Designing a minibinder against a LytTr DNA-binding domain protein

A tyrosine sits on one strand of the target, offering both a flat ring and a polar hydroxyl at a site that mixes hydrophobic and charged side chains. The target is a LytTr DNA-binding domain protein from Erysipelotrichales, and our binder is a 78-residue minibinder. All structures and outcomes here are computed, and nothing has been measured at the bench.

Target sequence: MKVLIECEEDNELEVVIRCNKIDDEVRRIISLFEDKHFIIGKLDNRSYQIKIDDIYYLEANEDRAFIYCEDKVYETSLRLYELEDQLDPRLFVRISKSILLNLNKLDNVRALLNGRYEALLINRERLIITRHYVSSFKEKFGM

Starting binder: QNEKEPKKPKLPYPEYREKLAEKRKELVKELKEVRKKKGEKEAEKVLRQRLMEFHKQYGGPFISENDIESILVEVESQ

The binder meets the target through helix 1 (Tyr13, Pro14, Arg17), a loop (Pro61, Phe62, Ser64) and helix 3 (from Asn66 onward). Each candidate is made from the running best, initially the starting binder, and its mutations are carried forward only if it does better.

We begin with P14D, in helix 1, where the proline rests against target Asp71. Introduced into the binder, P14D gives a predicted affinity that is compromised. The new aspartate hardly reaches Asp71. Trading a compact ring for an acid, right beside another acid, probably costs packing and adds repulsion.

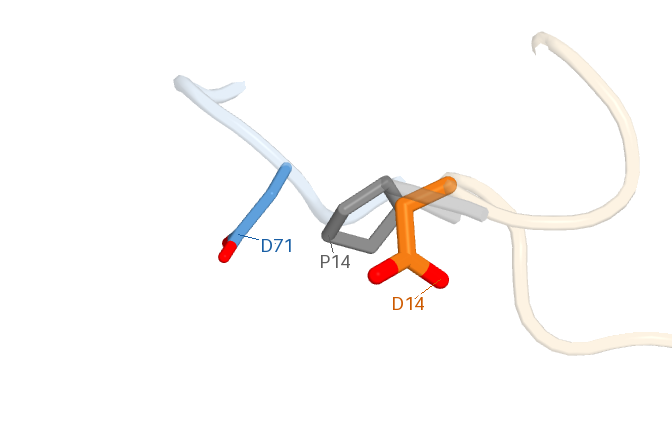
P14D beside target Asp71, with the old side chain in gray, the new one in orange and target residues in blue. In every panel, a dashed line is a polar contact in that particular model; the text goes by what most predictions agree on, which may be fewer bonds.

E69D shortens a helix 3 glutamate that forms a salt bridge with target Arg116 and lies against target Ile128. The way I read the prediction, E69D is a non-event for binding, and it is not adopted. The aspartate keeps the Ile128 contact but gives up the salt bridge, which suggests that this charge pair contributes little.

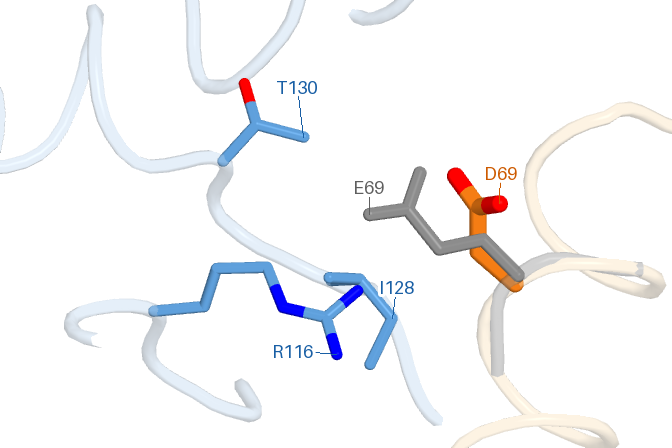
E69D with target Arg116, Ile128 and Thr130.

R17A trims a helix 1 arginine that hydrogen bonds to the backbone of target Glu70 and lies along target Glu125, pairing with its charge. R17A is a large loss for predicted binding. Alanine makes no lasting contact with the target, presumably because it has neither the reach nor the charge for this acidic patch.

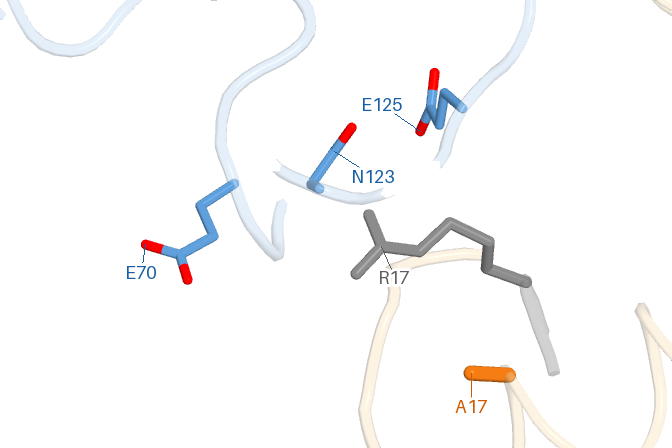
R17A with target Glu70, Asn123 and Glu125.

Y13P replaces the tyrosine one turn earlier, which nestles among target Tyr68, Asp71, Lys72 and Val73 and hydrogen bonds to target Glu125. In the model, Y13P seems to diminish affinity sharply. Proline retains only the Val73 contact, and binder Arg17 loses its bond to the target backbone. The ring may both fill this site and help position its neighbor.

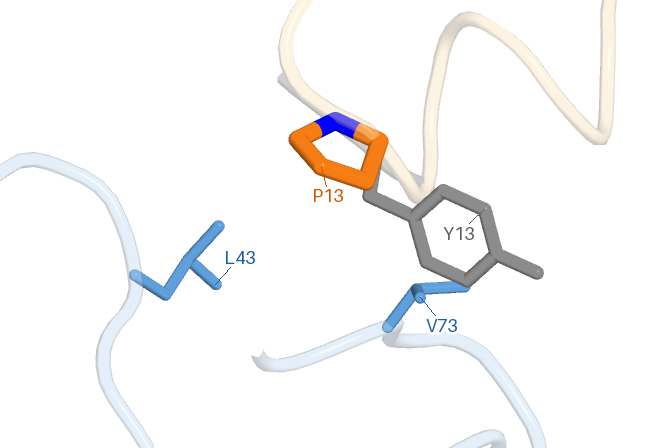
Y13P with target Leu43 and Val73, the old binder overlaid on the new pose.

S77E changes a serine near the end of helix 3 that has no consistent target partner. Adding S77E to the binder is expected to make binding tighter. The glutamate forms a salt bridge with target Arg110, apparently extending the interface at its edge. This candidate becomes the running best.

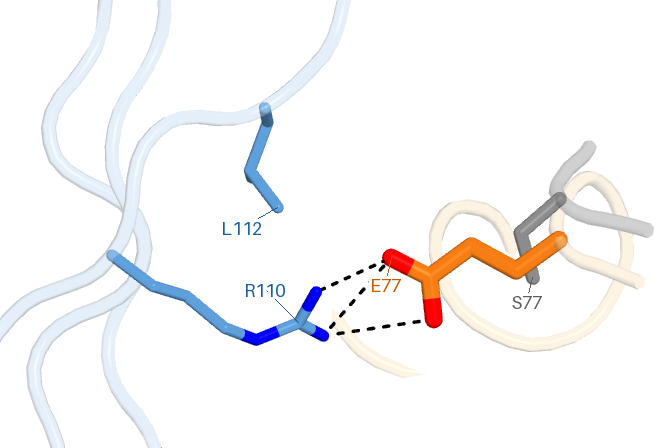
S77E with target Arg110 and Leu112.

Y13I/R17N/F62L changes the binder's tyrosine beside target Tyr68, its arginine paired with target Glu125, and a loop phenylalanine that lies against target Glu59, Asn61 and Phe66. Against the running best, predicted binding is far weaker. The model cannot place this binder reliably, so there are no new contacts to interpret, and we cannot divide the blame among the mutations.

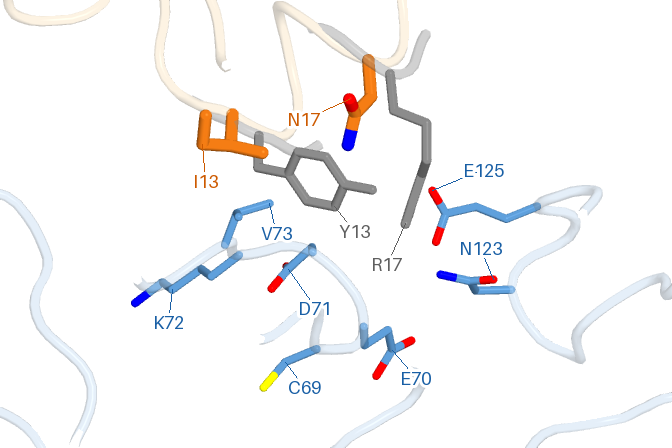
Y13I and R17N with target Cys69 through Val73, Asn123 and Glu125.

Y13L/R24I/S70L again replaces the tyrosine, along with a helix 1 arginine close to the like charge of target Arg126 and a helix 3 serine touching target Ile128. Together they give a computed affinity that is severely compromised. Binder Leu13 keeps only target Asp71 and Val73, binder Ile24 finds no stable partner, and binder Leu70 meets Arg126 and Ile128. Binder Arg17 also loses its bond to the target backbone. Losing the ring is a plausible cause, although the effects are not separated here.

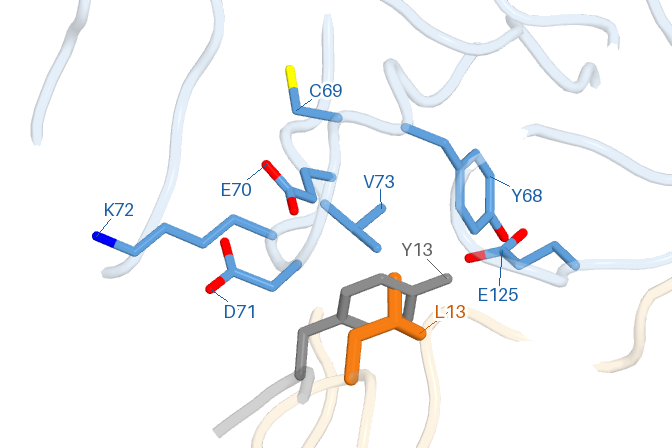
Y13L with target Tyr68 through Val73 and Glu125.

N66W alters a helix 3 asparagine that sits against target Ile99 and Leu127 and hydrogen bonds to the backbone of target Arg126 and Ile128. As I see it, N66W is a heavy loss for modelled binding. No trustworthy bound arrangement emerges. A small amide can pair neatly with a strand's backbone, and a bulky indole probably cannot fit in its place.

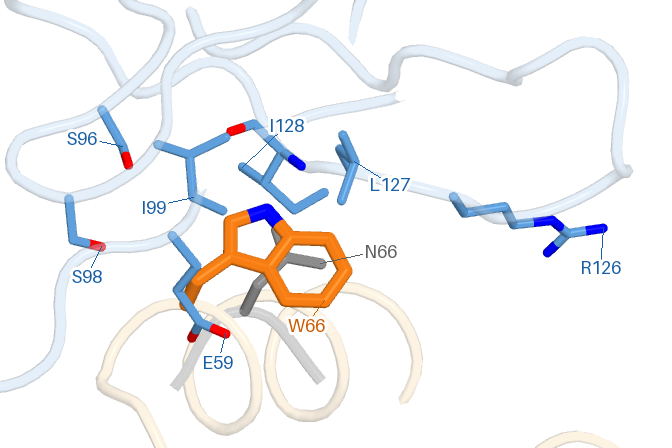
N66W with target residues including Ile99, Arg126, Leu127 and Ile128.

S70M lengthens the helix 3 serine whose only partner is target Ile128. S70M is a predicted loss for binding. Methionine spreads across target Glu118, Arg126, Leu127 and Ile128, yet binder Arg17 loses its hydrogen bond to the backbone of target Glu70. Extra bulk may nudge the binder out of position, so a richer local contact need not help the whole interface.

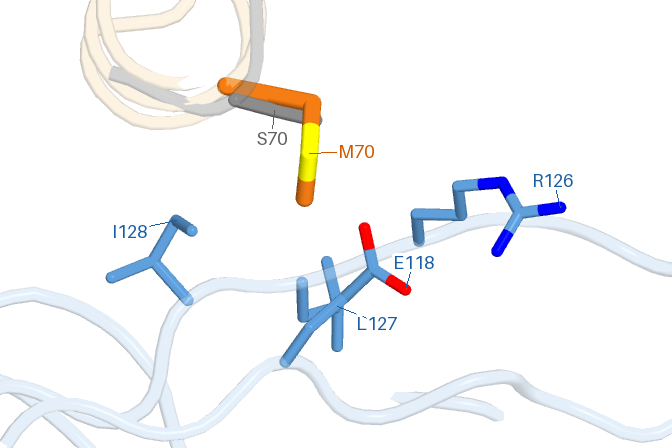
S70M with target Glu118, Arg126, Leu127 and Ile128.

F62L, now on its own, removes the loop ring that covers target Glu59, Asn61 and Phe66. It seems to diminish computed affinity. Leucine keeps Asn61 and Phe66 and exchanges Glu59 for target Arg64, while the backbone of binder Ile63 gains a hydrogen bond to Asn61. These additions apparently do not make up for a flat aromatic face.

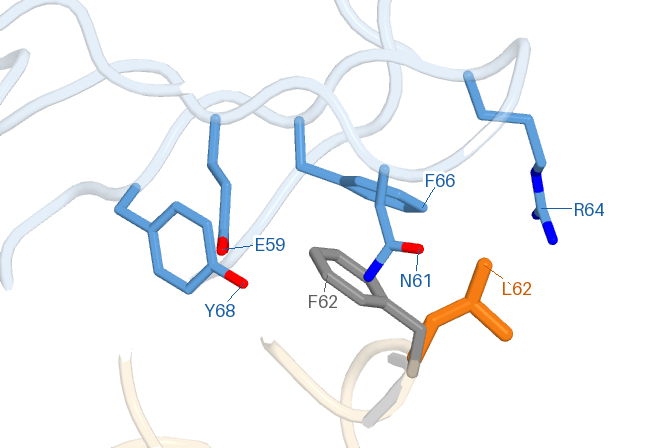
F62L with target Glu59, Asn61, Arg64, Phe66 and Tyr68.

E77D shortens the helix 3 glutamate that pairs with target Arg110. Adding E77D should, by prediction, make binding weaker. The aspartate still forms the salt bridge, so the contacts alone do not explain the result. The longer side chain may simply meet the arginine more comfortably.

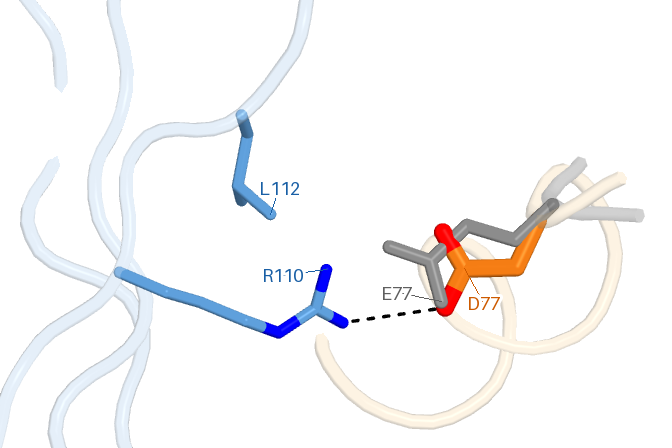
E77D with target Arg110 and Leu112.

S70E/E74M/E76M reworks helix 3, where the serine touches target Ile128 and binder Glu74 and Glu76 only graze target Arg126 and Arg116, respectively. Versus the running best, the prediction is much weaker binding. Neither methionine holds a target contact. Binder Glu70 meets Arg126 and Ile128 but lies near target Glu118, and binder Pro61 picks up target Tyr68. Repulsion from Glu118 could contribute, as could removing acids near the target's arginines.

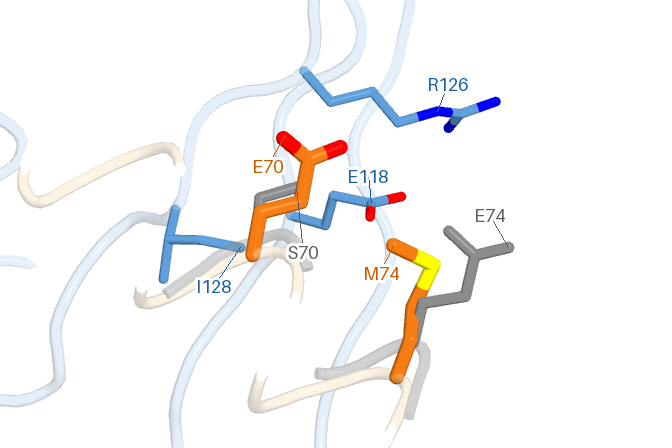
S70E and E74M with target Glu118, Arg126 and Ile128.

P9F replaces a proline in the loop before helix 1 that makes no regular contact with the target. Introduced into the binder, P9F gives an improved predicted affinity. The phenylalanine settles on target Val73. Elsewhere, binder Lys8 gains a salt bridge with target Asp44, and binder Arg17 gains one with target Glu70 and a contact with target Asn123. Both the added hydrophobic surface and a rearranged loop may help. The running best now carries P9F/S77E.

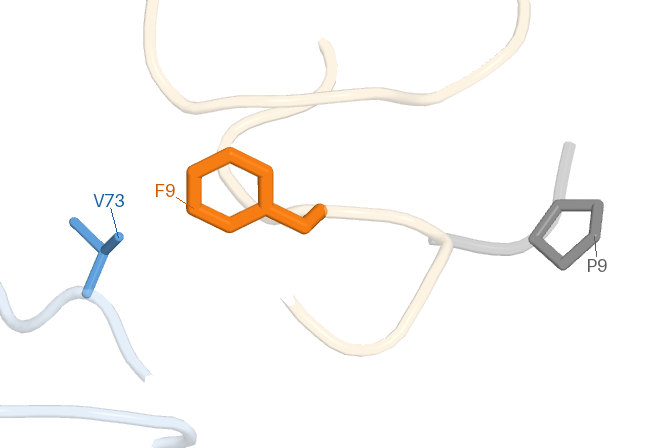
P9F with target Val73, the old binder overlaid on the new pose.

Y13D puts an acid in place of the ring that contacts target Tyr68, Asp71, Lys72, Val73 and Glu125. The way I see the model's result, Y13D is a major loss for binding. The aspartate keeps no reliable contact and the binder shifts. Its Phe9 and Leu11 reach target Phe66 and Leu43, respectively, but the contacts just gained by its Lys8 and Arg17 disappear. A short acid probably leaves the site unfilled and repels the acids nearby.

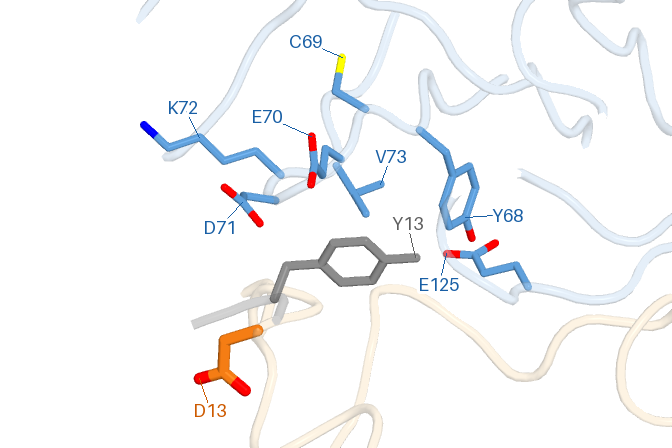
Y13D with target Tyr68 through Val73 and Glu125.

R17F exchanges the arginine that now forms salt bridges with target Glu70 and Glu125 and hydrogen bonds to the backbone of target Asn123. R17F is a loss for computed binding. The phenylalanine lies against target Arg124 and Glu125, while binder Tyr13 trades packing against target Asp71 for Glu125. The penalty is milder than alanine's was in the starting binder, suggesting that bulk recovers part of what arginine supplies.

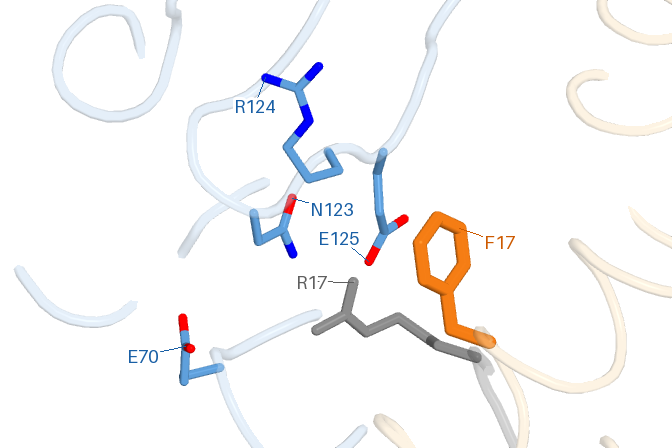
R17F with target Glu70, Asn123, Arg124 and Glu125.

Y13W/K23Y/E69D enlarges the ring beside target Tyr68, replaces a helix 1 lysine with no settled target contact, and again shortens the glutamate paired with target Arg116. The combination seems to enhance predicted affinity, and all three mutations enter the running best. Binder Trp13 keeps target Tyr68, Asp71, Lys72 and Val73, and hydrogen bonds to the backbone of target Cys69 instead of to Glu125. Binder Tyr23 stays unengaged, and binder Asp69 retains only target Ile128.

Elsewhere, binder Glu74 pairs with target Arg126, binder Asn66 gains packing against Ile128 but loses its bond to the Arg126 backbone, and binder Arg17 loses its salt bridge to target Glu70. Tryptophan is a tempting explanation, since E69D was neutral earlier, but no candidate isolates it, so the credit belongs to the set.

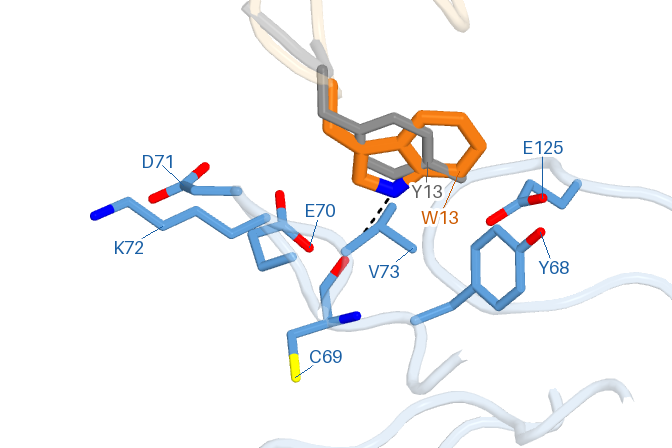
Y13W with target Tyr68 through Val73 and Glu125.

W13R swaps that indole, with its broad packing and its bond to target Cys69, for a flexible cation. Adding W13R is expected to make binding far weaker. The arginine still touches target Tyr68, Asp71 and Val73, bonds backbone to backbone with Asp71, and forms a salt bridge with target Glu125. Binder Arg17 and Asn66 gain polar contacts too, but binder Pro14 and Asn66 lose packing. I infer that charge pairing cannot stand in for an aromatic ring here.

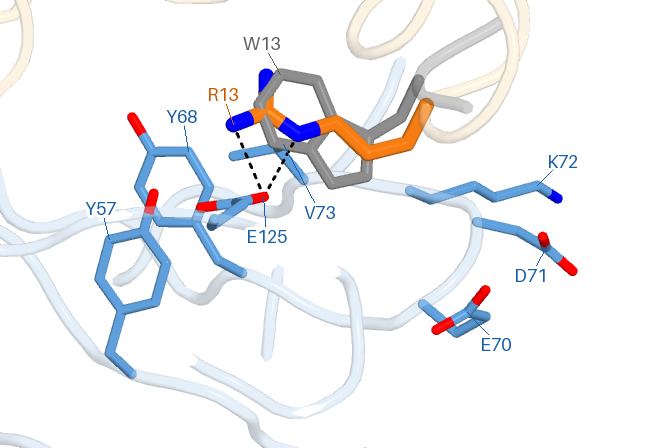
W13R with target residues including Tyr68, Asp71, Val73 and Glu125.

N66V replaces the asparagine that now touches target Ile99, Leu127 and Ile128 and hydrogen bonds to the Ile128 backbone. Compared with the running best, modelled binding is much weaker. Valine contacts target Tyr57, Ile99 and Leu127, but its side chain cannot hydrogen bond. Although binder Glu65, Val73 and Glu76 gain contacts, binder Trp13 and Arg17 lose their bonds to the target backbone. Since both valine and tryptophan fare badly, the amide itself probably matters.

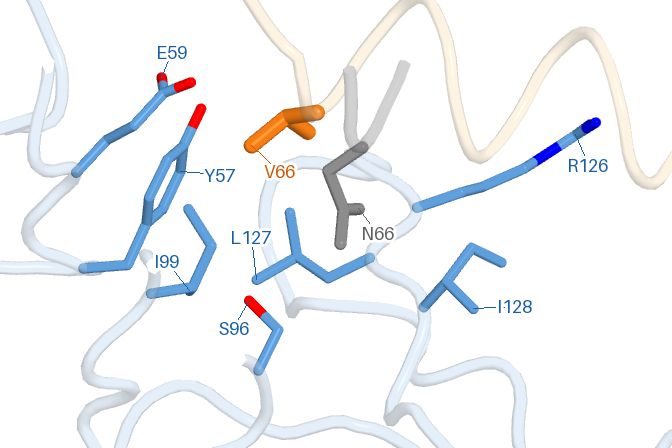
N66V with target residues including Tyr57, Ile99, Leu127 and Ile128.

The best design overall carries P9F/Y13W/K23Y/E69D/S77E. It is predicted to bind far better than the starting binder, and its interface is modelled with confidence.

Final binder: QNEKEPKKFKLPWPEYREKLAEYRKELVKELKEVRKKKGEKEAEKVLRQRLMEFHKQYGGPFISENDIDSILVEVEEQ

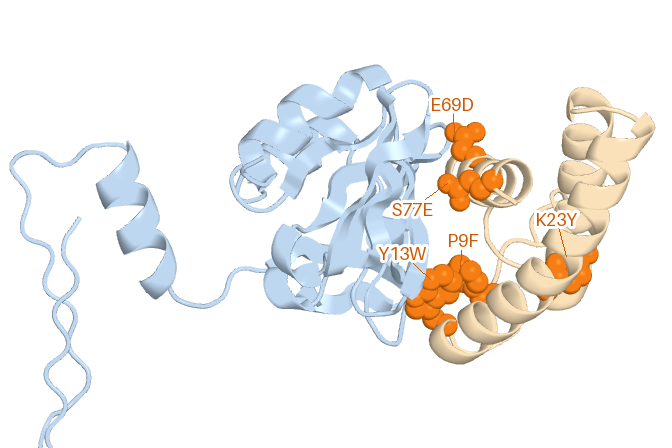
The final complex, with the target in pale blue, the binder in pale orange and side chains that differ from the start as orange spheres.

What does this target want from a binder? The predictions favor an interface carried by binder positions 13, 17 and 66: a large aromatic ring at 13 against target Tyr68 and Val73, an arginine at 17 between target Glu70 and Glu125, and an asparagine at 66 bonded to the target's strand backbone at Ile128. In support, they favor phenylalanine at binder positions 9 and 62, proline at 14, a small serine at 70, and glutamate rather than aspartate at 77, facing target Arg110. Binder position 69 accepts either acid.

The predictions argue against nonaromatic residues at binder position 13, hydrophobic replacements at 17 or 66, added bulk at 70, and acids placed beside target Asp71. Above all, they discourage gaining a new contact at the expense of the aromatic packing and backbone hydrogen bonds that appear to hold the binder in place.